Our target is a glutaredoxin domain-containing protein from Tegunavirus. The site we are looking at is built mostly from loops, with some strand residues and an arginine from a helix.

Here is the target sequence: MIKVYGIPEEIHRCHACRTVKKLLDDVGASYEFIPVINKHGNDIIFDRELIKKLASLIGSKTLALSYPIVTFKNSPLNDLAALRSLLISLGHDSDLIEE

And here is the starting design, a helical minibinder of 82 residues: GDRRLKRRQLDLVEGVYRAAAALGDSPAARRLRREVAEFYRRSLRTVGRIARRLGSDPAALDQYDRLHERAMALKYRVEHLQ

All the structures and binding outcomes that follow are computed, and none comes from a measurement.

The binder lays its third helix across the site. At one end, its Leu61, Tyr64, Asp65 and His68, joined by Arg8 from the first helix, meet the target loop around Thr62, Leu63 and Ala64. Its Asp62, Arg66 and Glu69 gather around target Arg48, and its Glu69 and Met72 rest on target Phe46. Farther along, its Tyr76 and Glu79 reach the region of target His12. We compare each mutant with the parent sequence, meaning the best design so far, and mutations always refer to the binder.

We begin with Y64F, for which the predicted effect is neutral. With or without its hydroxyl, the ring lies against target Thr62, so the hydroxyl seems dispensable. Elsewhere, binder Asp2 gains a salt bridge to target Lys61, while binder Arg8 loses its hydrogen bond to the backbone of target Ala64. We keep the tyrosine.

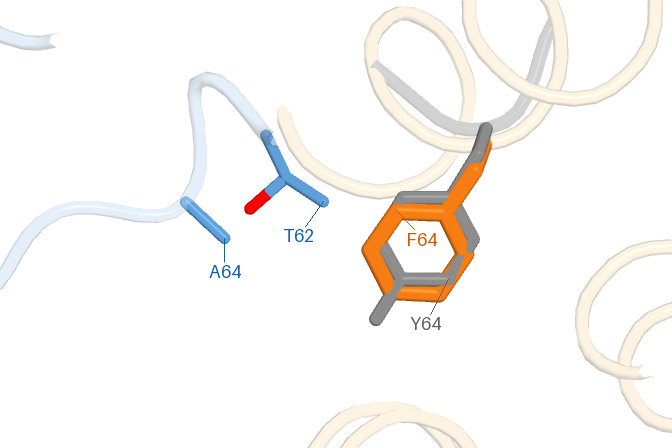
Y64F beside target Thr62 and Ala64, with the old side chain in gray, the new one in orange and target residues in blue. Throughout, dashed lines are the polar contacts of just the one model drawn; the text follows the consensus of the predictions, so the two can differ.

The mutant L5Y/Y76S is predicted to bind far worse, and we set it aside. In the parent sequence, Leu5 on the first helix only grazes target Thr62, whereas Tyr76 nestles among target Ile11, His12, Ile37 and Ile44. Serine is probably too small and polar for that largely hydrophobic patch, but the mutant has no reliable bound structure, and we cannot separate the two mutations.

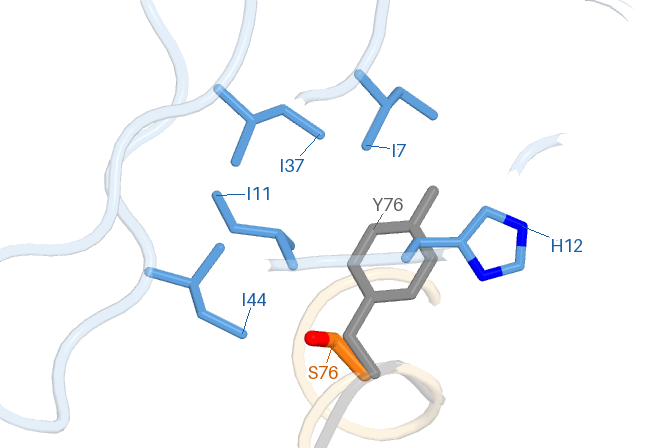
Y76S, superimposed on the earlier design's pose, with target Ile7, Ile11, His12, Ile37 and Ile44.

For L61N/R66W, the predicted effect is strongly negative. Binder Leu61 ordinarily touches target Thr62, and binder Arg66 lies against target Arg48, positive charge beside positive charge. Removing that repulsion might help, but tryptophan is bulky, and asparagine takes away a hydrophobic surface. Either could be responsible, since this mutant cannot be placed on the target with any certainty.

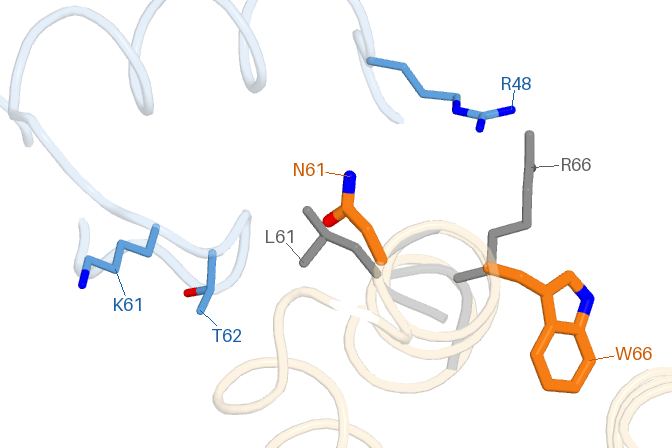
L61N/R66W with target Arg48, Lys61 and Thr62.

Now take D65S/E79T, which is predicted to bind worse. Binder Asp65 hydrogen-bonds to the backbone of target Leu63; the shorter serine still touches that residue but loses the bond. Likewise, threonine at 79 gives up the glutamate's hydrogen bond to target His12. Binder Met72 and Lys75 pick up contacts with that histidine, while binder Tyr76 slips off both it and target Ile37. The new contacts apparently do not repay the losses.

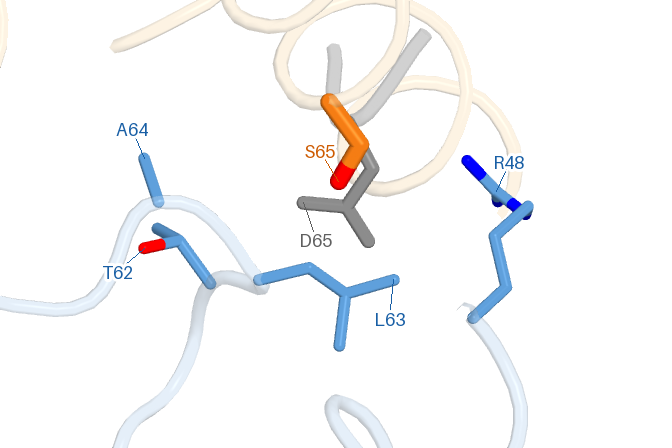
D65S with target Arg48, Thr62, Leu63 and Ala64.

With R8E/L61F, the predicted effect is negative. Phenylalanine at 61 keeps the leucine's contact with target Thr62 and adds target Lys61. Glutamate at 8, however, loses the arginine's packing and backbone hydrogen bond at target Ala64. A carboxylate cannot donate a hydrogen bond as arginine does, which may explain the result, although neither mutation is tested alone. Our parent sequence is still the starting design.

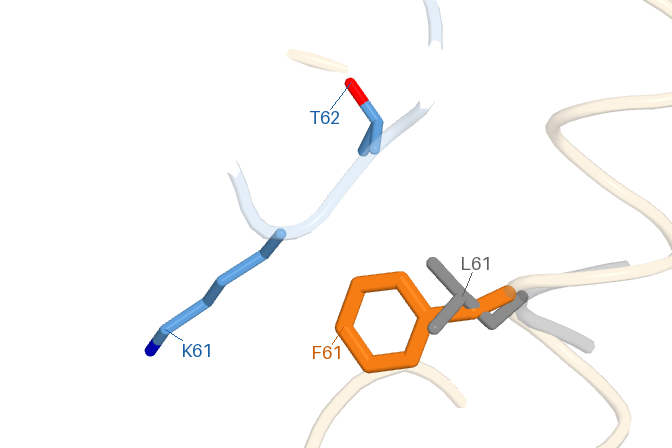
L61F beside target Lys61 and Thr62.

The single mutant Y76F is predicted to bind better. Phenylalanine sits against target Ile11, His12, Ile37 and Ile44, just as tyrosine does, so the contacts alone do not explain the gain. A reasonable inference is that a hydroxyl is costly to pull out of water and place among isoleucines. Phe76 goes into the parent sequence.

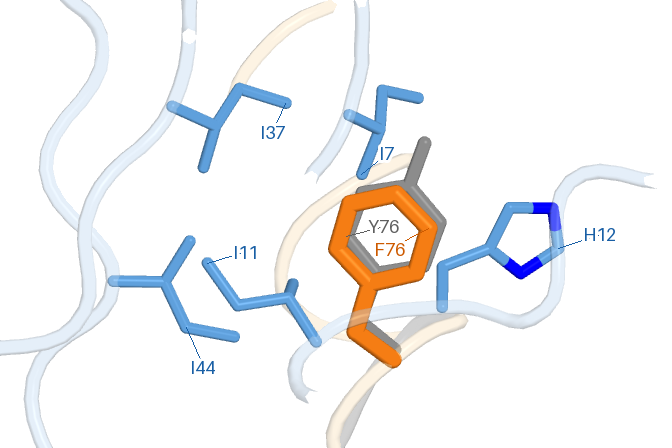
Y76F among target Ile7, Ile11, His12, Ile37 and Ile44.

Next comes L61I/H80L, and its predicted effect is positive. Near the end of the third helix, binder His80 hydrogen-bonds to the backbone of target Glu10 and Ile11. Leucine trades those bonds for packing against target Ile11 and Lys39, plausibly extending the hydrophobic surface a turn beyond binder Phe76. Meanwhile, isoleucine at 61 leaves target Thr62 and only brushes target Lys61, and binder Leu5 also loses its packing on Thr62. The contacts suggest a role for Leu80, but the result belongs to the pair, and both are carried forward.

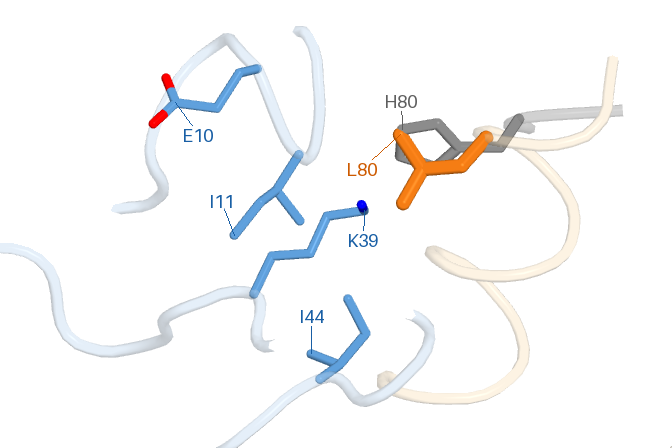
H80L with target Glu10, Ile11, Lys39 and Ile44.

E69R is predicted to bind far worse. Binder Glu69, in the middle of the interface, lies against target Phe46 and forms a salt bridge with target Arg48. Arginine would replace that attraction with repulsion. There is no trustworthy structure of the mutant complex to confirm this, but a lone mutation with so large an effect argues for the acid, which we retain.

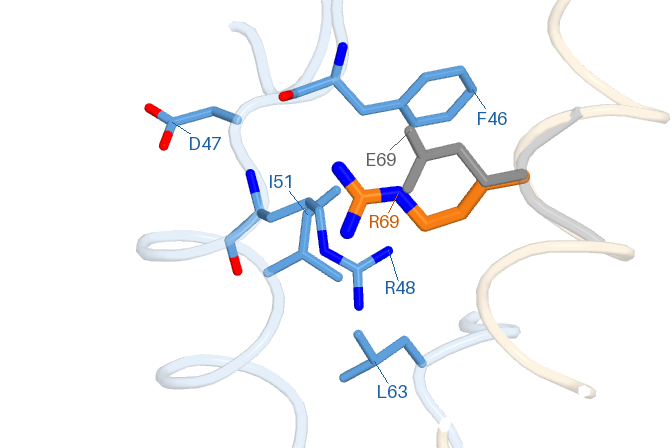
E69R, superimposed on the earlier design's pose, with target Phe46, Asp47, Arg48, Ile51 and Leu63.

What about D2T/R77V? The predicted effect is strongly negative. Binder Asp2 has only a glancing contact with target Lys61, which threonine loses, and both arginine and valine at 77 merely skim target Asn42 and Ile44. Binder Leu80 does come away from target Ile11, but these small changes hardly account for so large a drop. Neither mutation is kept.

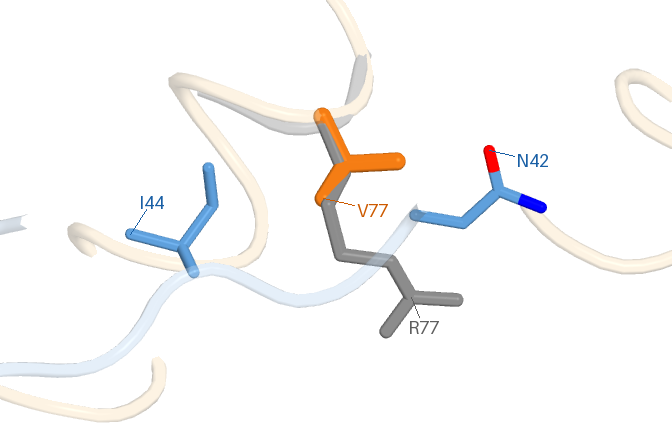
R77V near target Asn42 and Ile44.

The pair D2W/A73L is predicted to bind worse than the parent sequence. Tryptophan at 2 finds no stable partner in place of the aspartate's faint contact with target Lys61. On the third helix, Ala73 touches target Ile44, and leucine reaches target Phe46 as well, yet binder Leu80 loses target Lys39. Perhaps the larger side chain props the end of the helix away, though the tryptophan may contribute too.

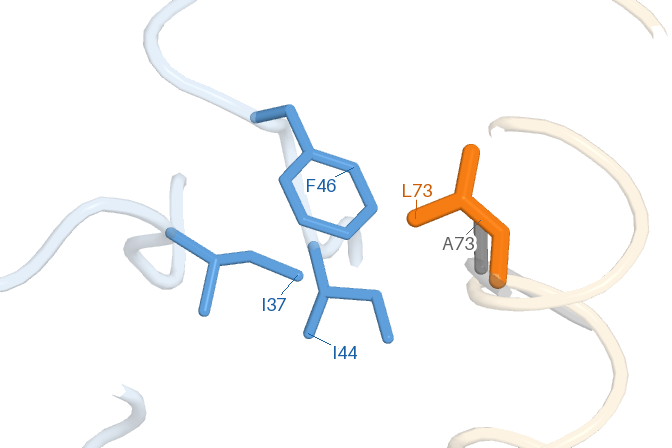
A73L with target Ile37, Ile44 and Phe46.

In D65T/A73L, the same leucine has a different companion, and the predicted effect is large and negative. Leu73 again meets target Ile44 and Phe46, and binder Leu80 now loses both target Ile11 and Lys39. Threonine at 65 stays against target Leu63 but lacks the aspartate's backbone hydrogen bond and its contact with target Thr62. New contacts elsewhere, including binder Arg8 to target Ser66, seem not to compensate. Notice that both mutants carrying Leu73 loosen Leu80, and both with a short hydroxyl side chain at 65 lose the backbone bond.

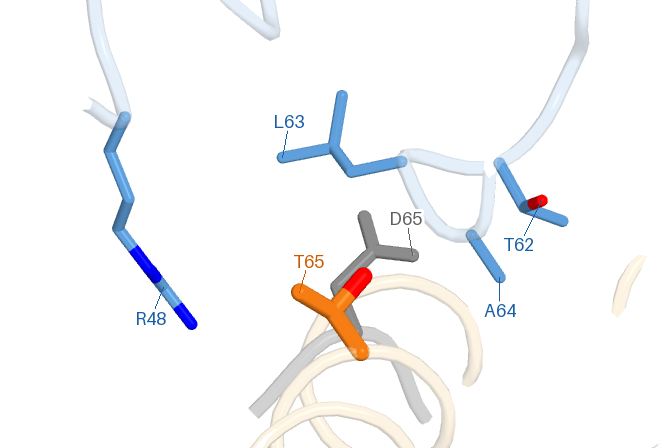
D65T with target Arg48, Thr62, Leu63 and Ala64.

We turn to D62N/L80T, which is predicted to bind worse. Neutral asparagine at 62 gives up the aspartate's salt bridge to target Arg48. The smaller, more polar threonine at 80 loses target Ile11 and scarcely reaches target Lys39. Binder Leu5 and Ile61 settle onto target Thr62, apparently without making up the difference. Either mutation could be the costly one, and the parent sequence stands.

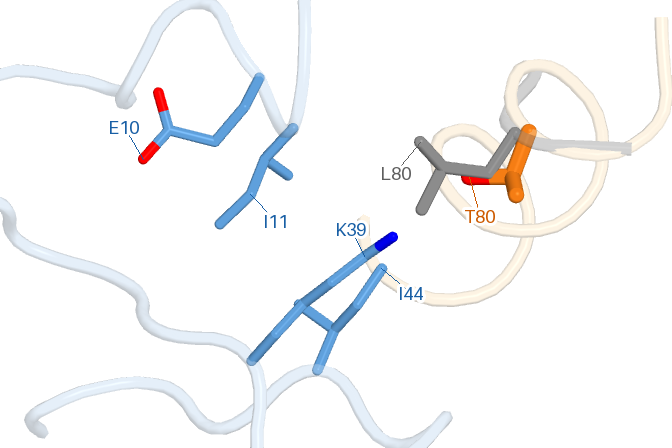
L80T with target Glu10, Ile11, Lys39 and Ile44.

For D65N/F76I, the predicted effect is positive. Asparagine has the aspartate's reach and preserves the hydrogen bond to the backbone of target Leu63, so that bond needs no charge. Isoleucine at 76 holds on to target Ile11 and Ile44 but gives up the ring's contacts with Ile7, His12 and Ile37. Around it, binder Ala73 gains target Phe46 and binder Lys75 gains target His12, while binder Arg8 bonds to target Ser66.

At target Arg48, the binder loses the Asp62 salt bridge and the Glu69 packing, but also the unfavorable approach of Arg66. The helix may be seating itself differently, though we cannot say which mutation is responsible. Both join the parent sequence.

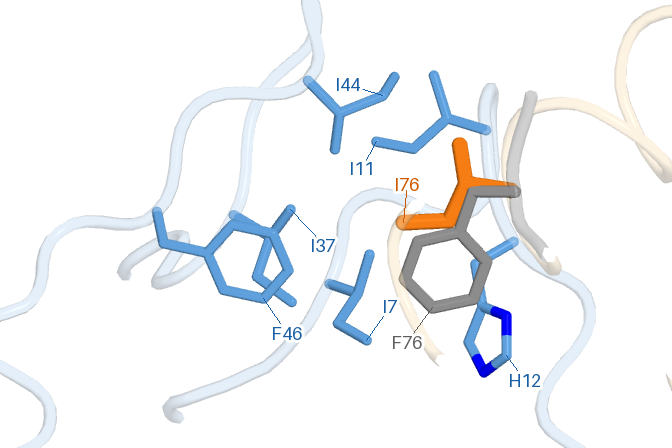
F76I among target Ile7, Ile11, His12, Ile37, Ile44 and Phe46.

L54D, on the second helix, is predicted to bind worse. The leucine lies just within reach of target Lys61, and aspartate forms no lasting contact, despite its complementary charge. Binder Arg8 loses its bond to target Ser66, while binder Leu5 gains target Thr62. The charge may disturb packing between the binder's own helices, but the contacts do not establish that. We keep the leucine.

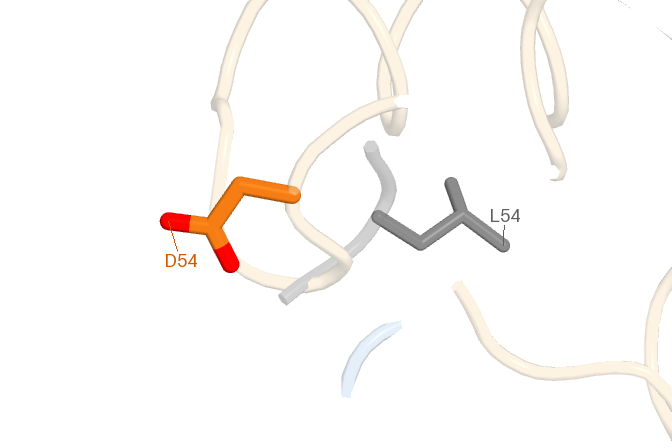
L54D, with the old binder superimposed on the new pose and no target residue near enough to be drawn.

With L5F, predicted binding is essentially unchanged. Leucine at this first-helix position only brushes target Lys61 and Thr62, whereas the larger ring rests against both. Extra contact at this polar edge seems to be worth little, and the parent sequence keeps Leu5.

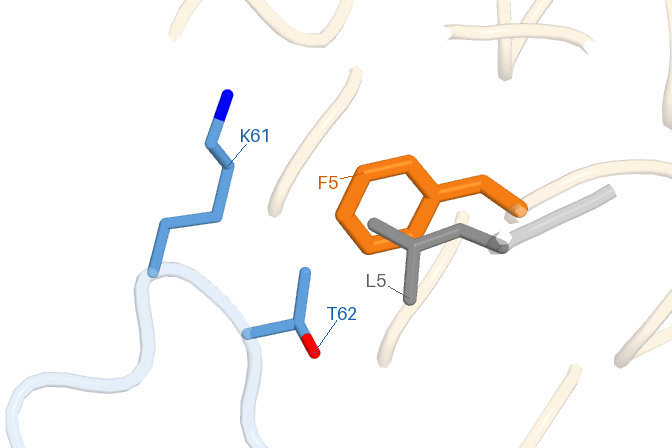
L5F beside target Lys61 and Thr62.

The mutant N65L/H68Y is predicted to bind far worse. A leucine side chain cannot make the hydrogen bond from binder Asn65 to the backbone of target Leu63, and tyrosine may be too large where binder His68 meets target Ala64. No dependable bound arrangement emerges, so both explanations remain conjecture.

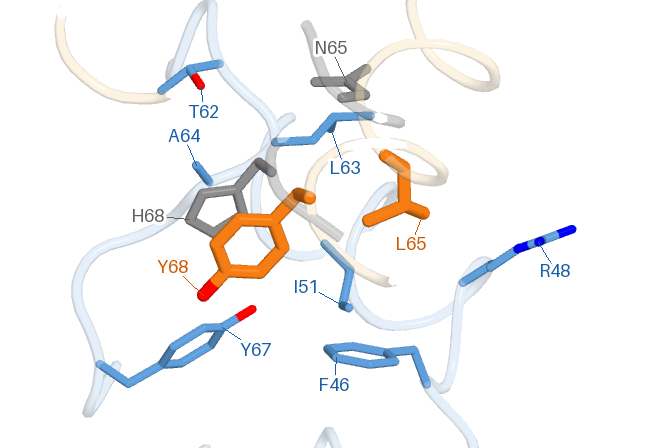
N65L/H68Y with target Phe46, Arg48, Ile51, Thr62, Leu63, Ala64 and Tyr67.

The best design overall therefore carries L61I/D65N/Y76I/H80L relative to the start. It is predicted to bind far better than the starting design, and its interface is modelled with confidence.

Here is its sequence: GDRRLKRRQLDLVEGVYRAAAALGDSPAARRLRREVAEFYRRSLRTVGRIARRLGSDPAAIDQYNRLHERAMALKIRVELLQ

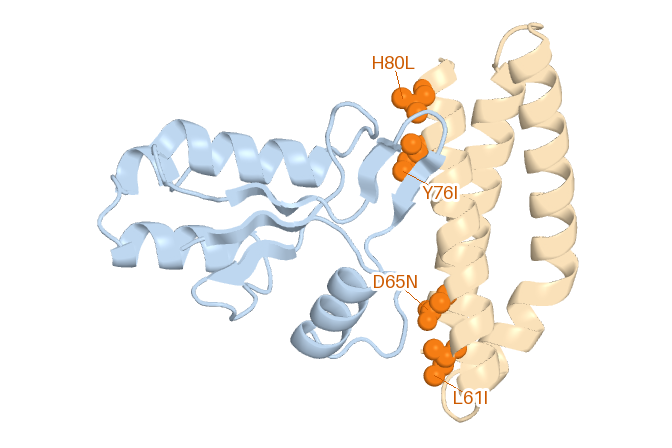
The final complex, with the target in pale blue, the binder in pale orange and the side chains that differ from the start as orange spheres.

So what does this target want from a binder? The predictions favor a helix with a hydrophobic end, an acid in the middle and hydrogen bonds at the other end. Toward target Ile11, Lys39 and Ile44, they favor nonpolar side chains: isoleucine or phenylalanine at binder position 76, and leucine at 80. Beside these, binder Met72 and a small Ala73 cover target Phe46, and binder Glu69 pairs with target Arg48. At the target loop, they favor asparagine or aspartate at binder position 65 to bond with the Leu63 backbone, with binder Arg8 and His68 against Ala64. Binder Glu79 supplies a hydrogen bond to target His12.

The clearest thing to avoid is a positive charge at binder position 69, followed by aspartate at 54. With less certainty, because those mutations come in pairs, the predictions also disfavor small polar residues at 76 and 80, extra bulk at 73, and anything at 65 that gives up the backbone hydrogen bond.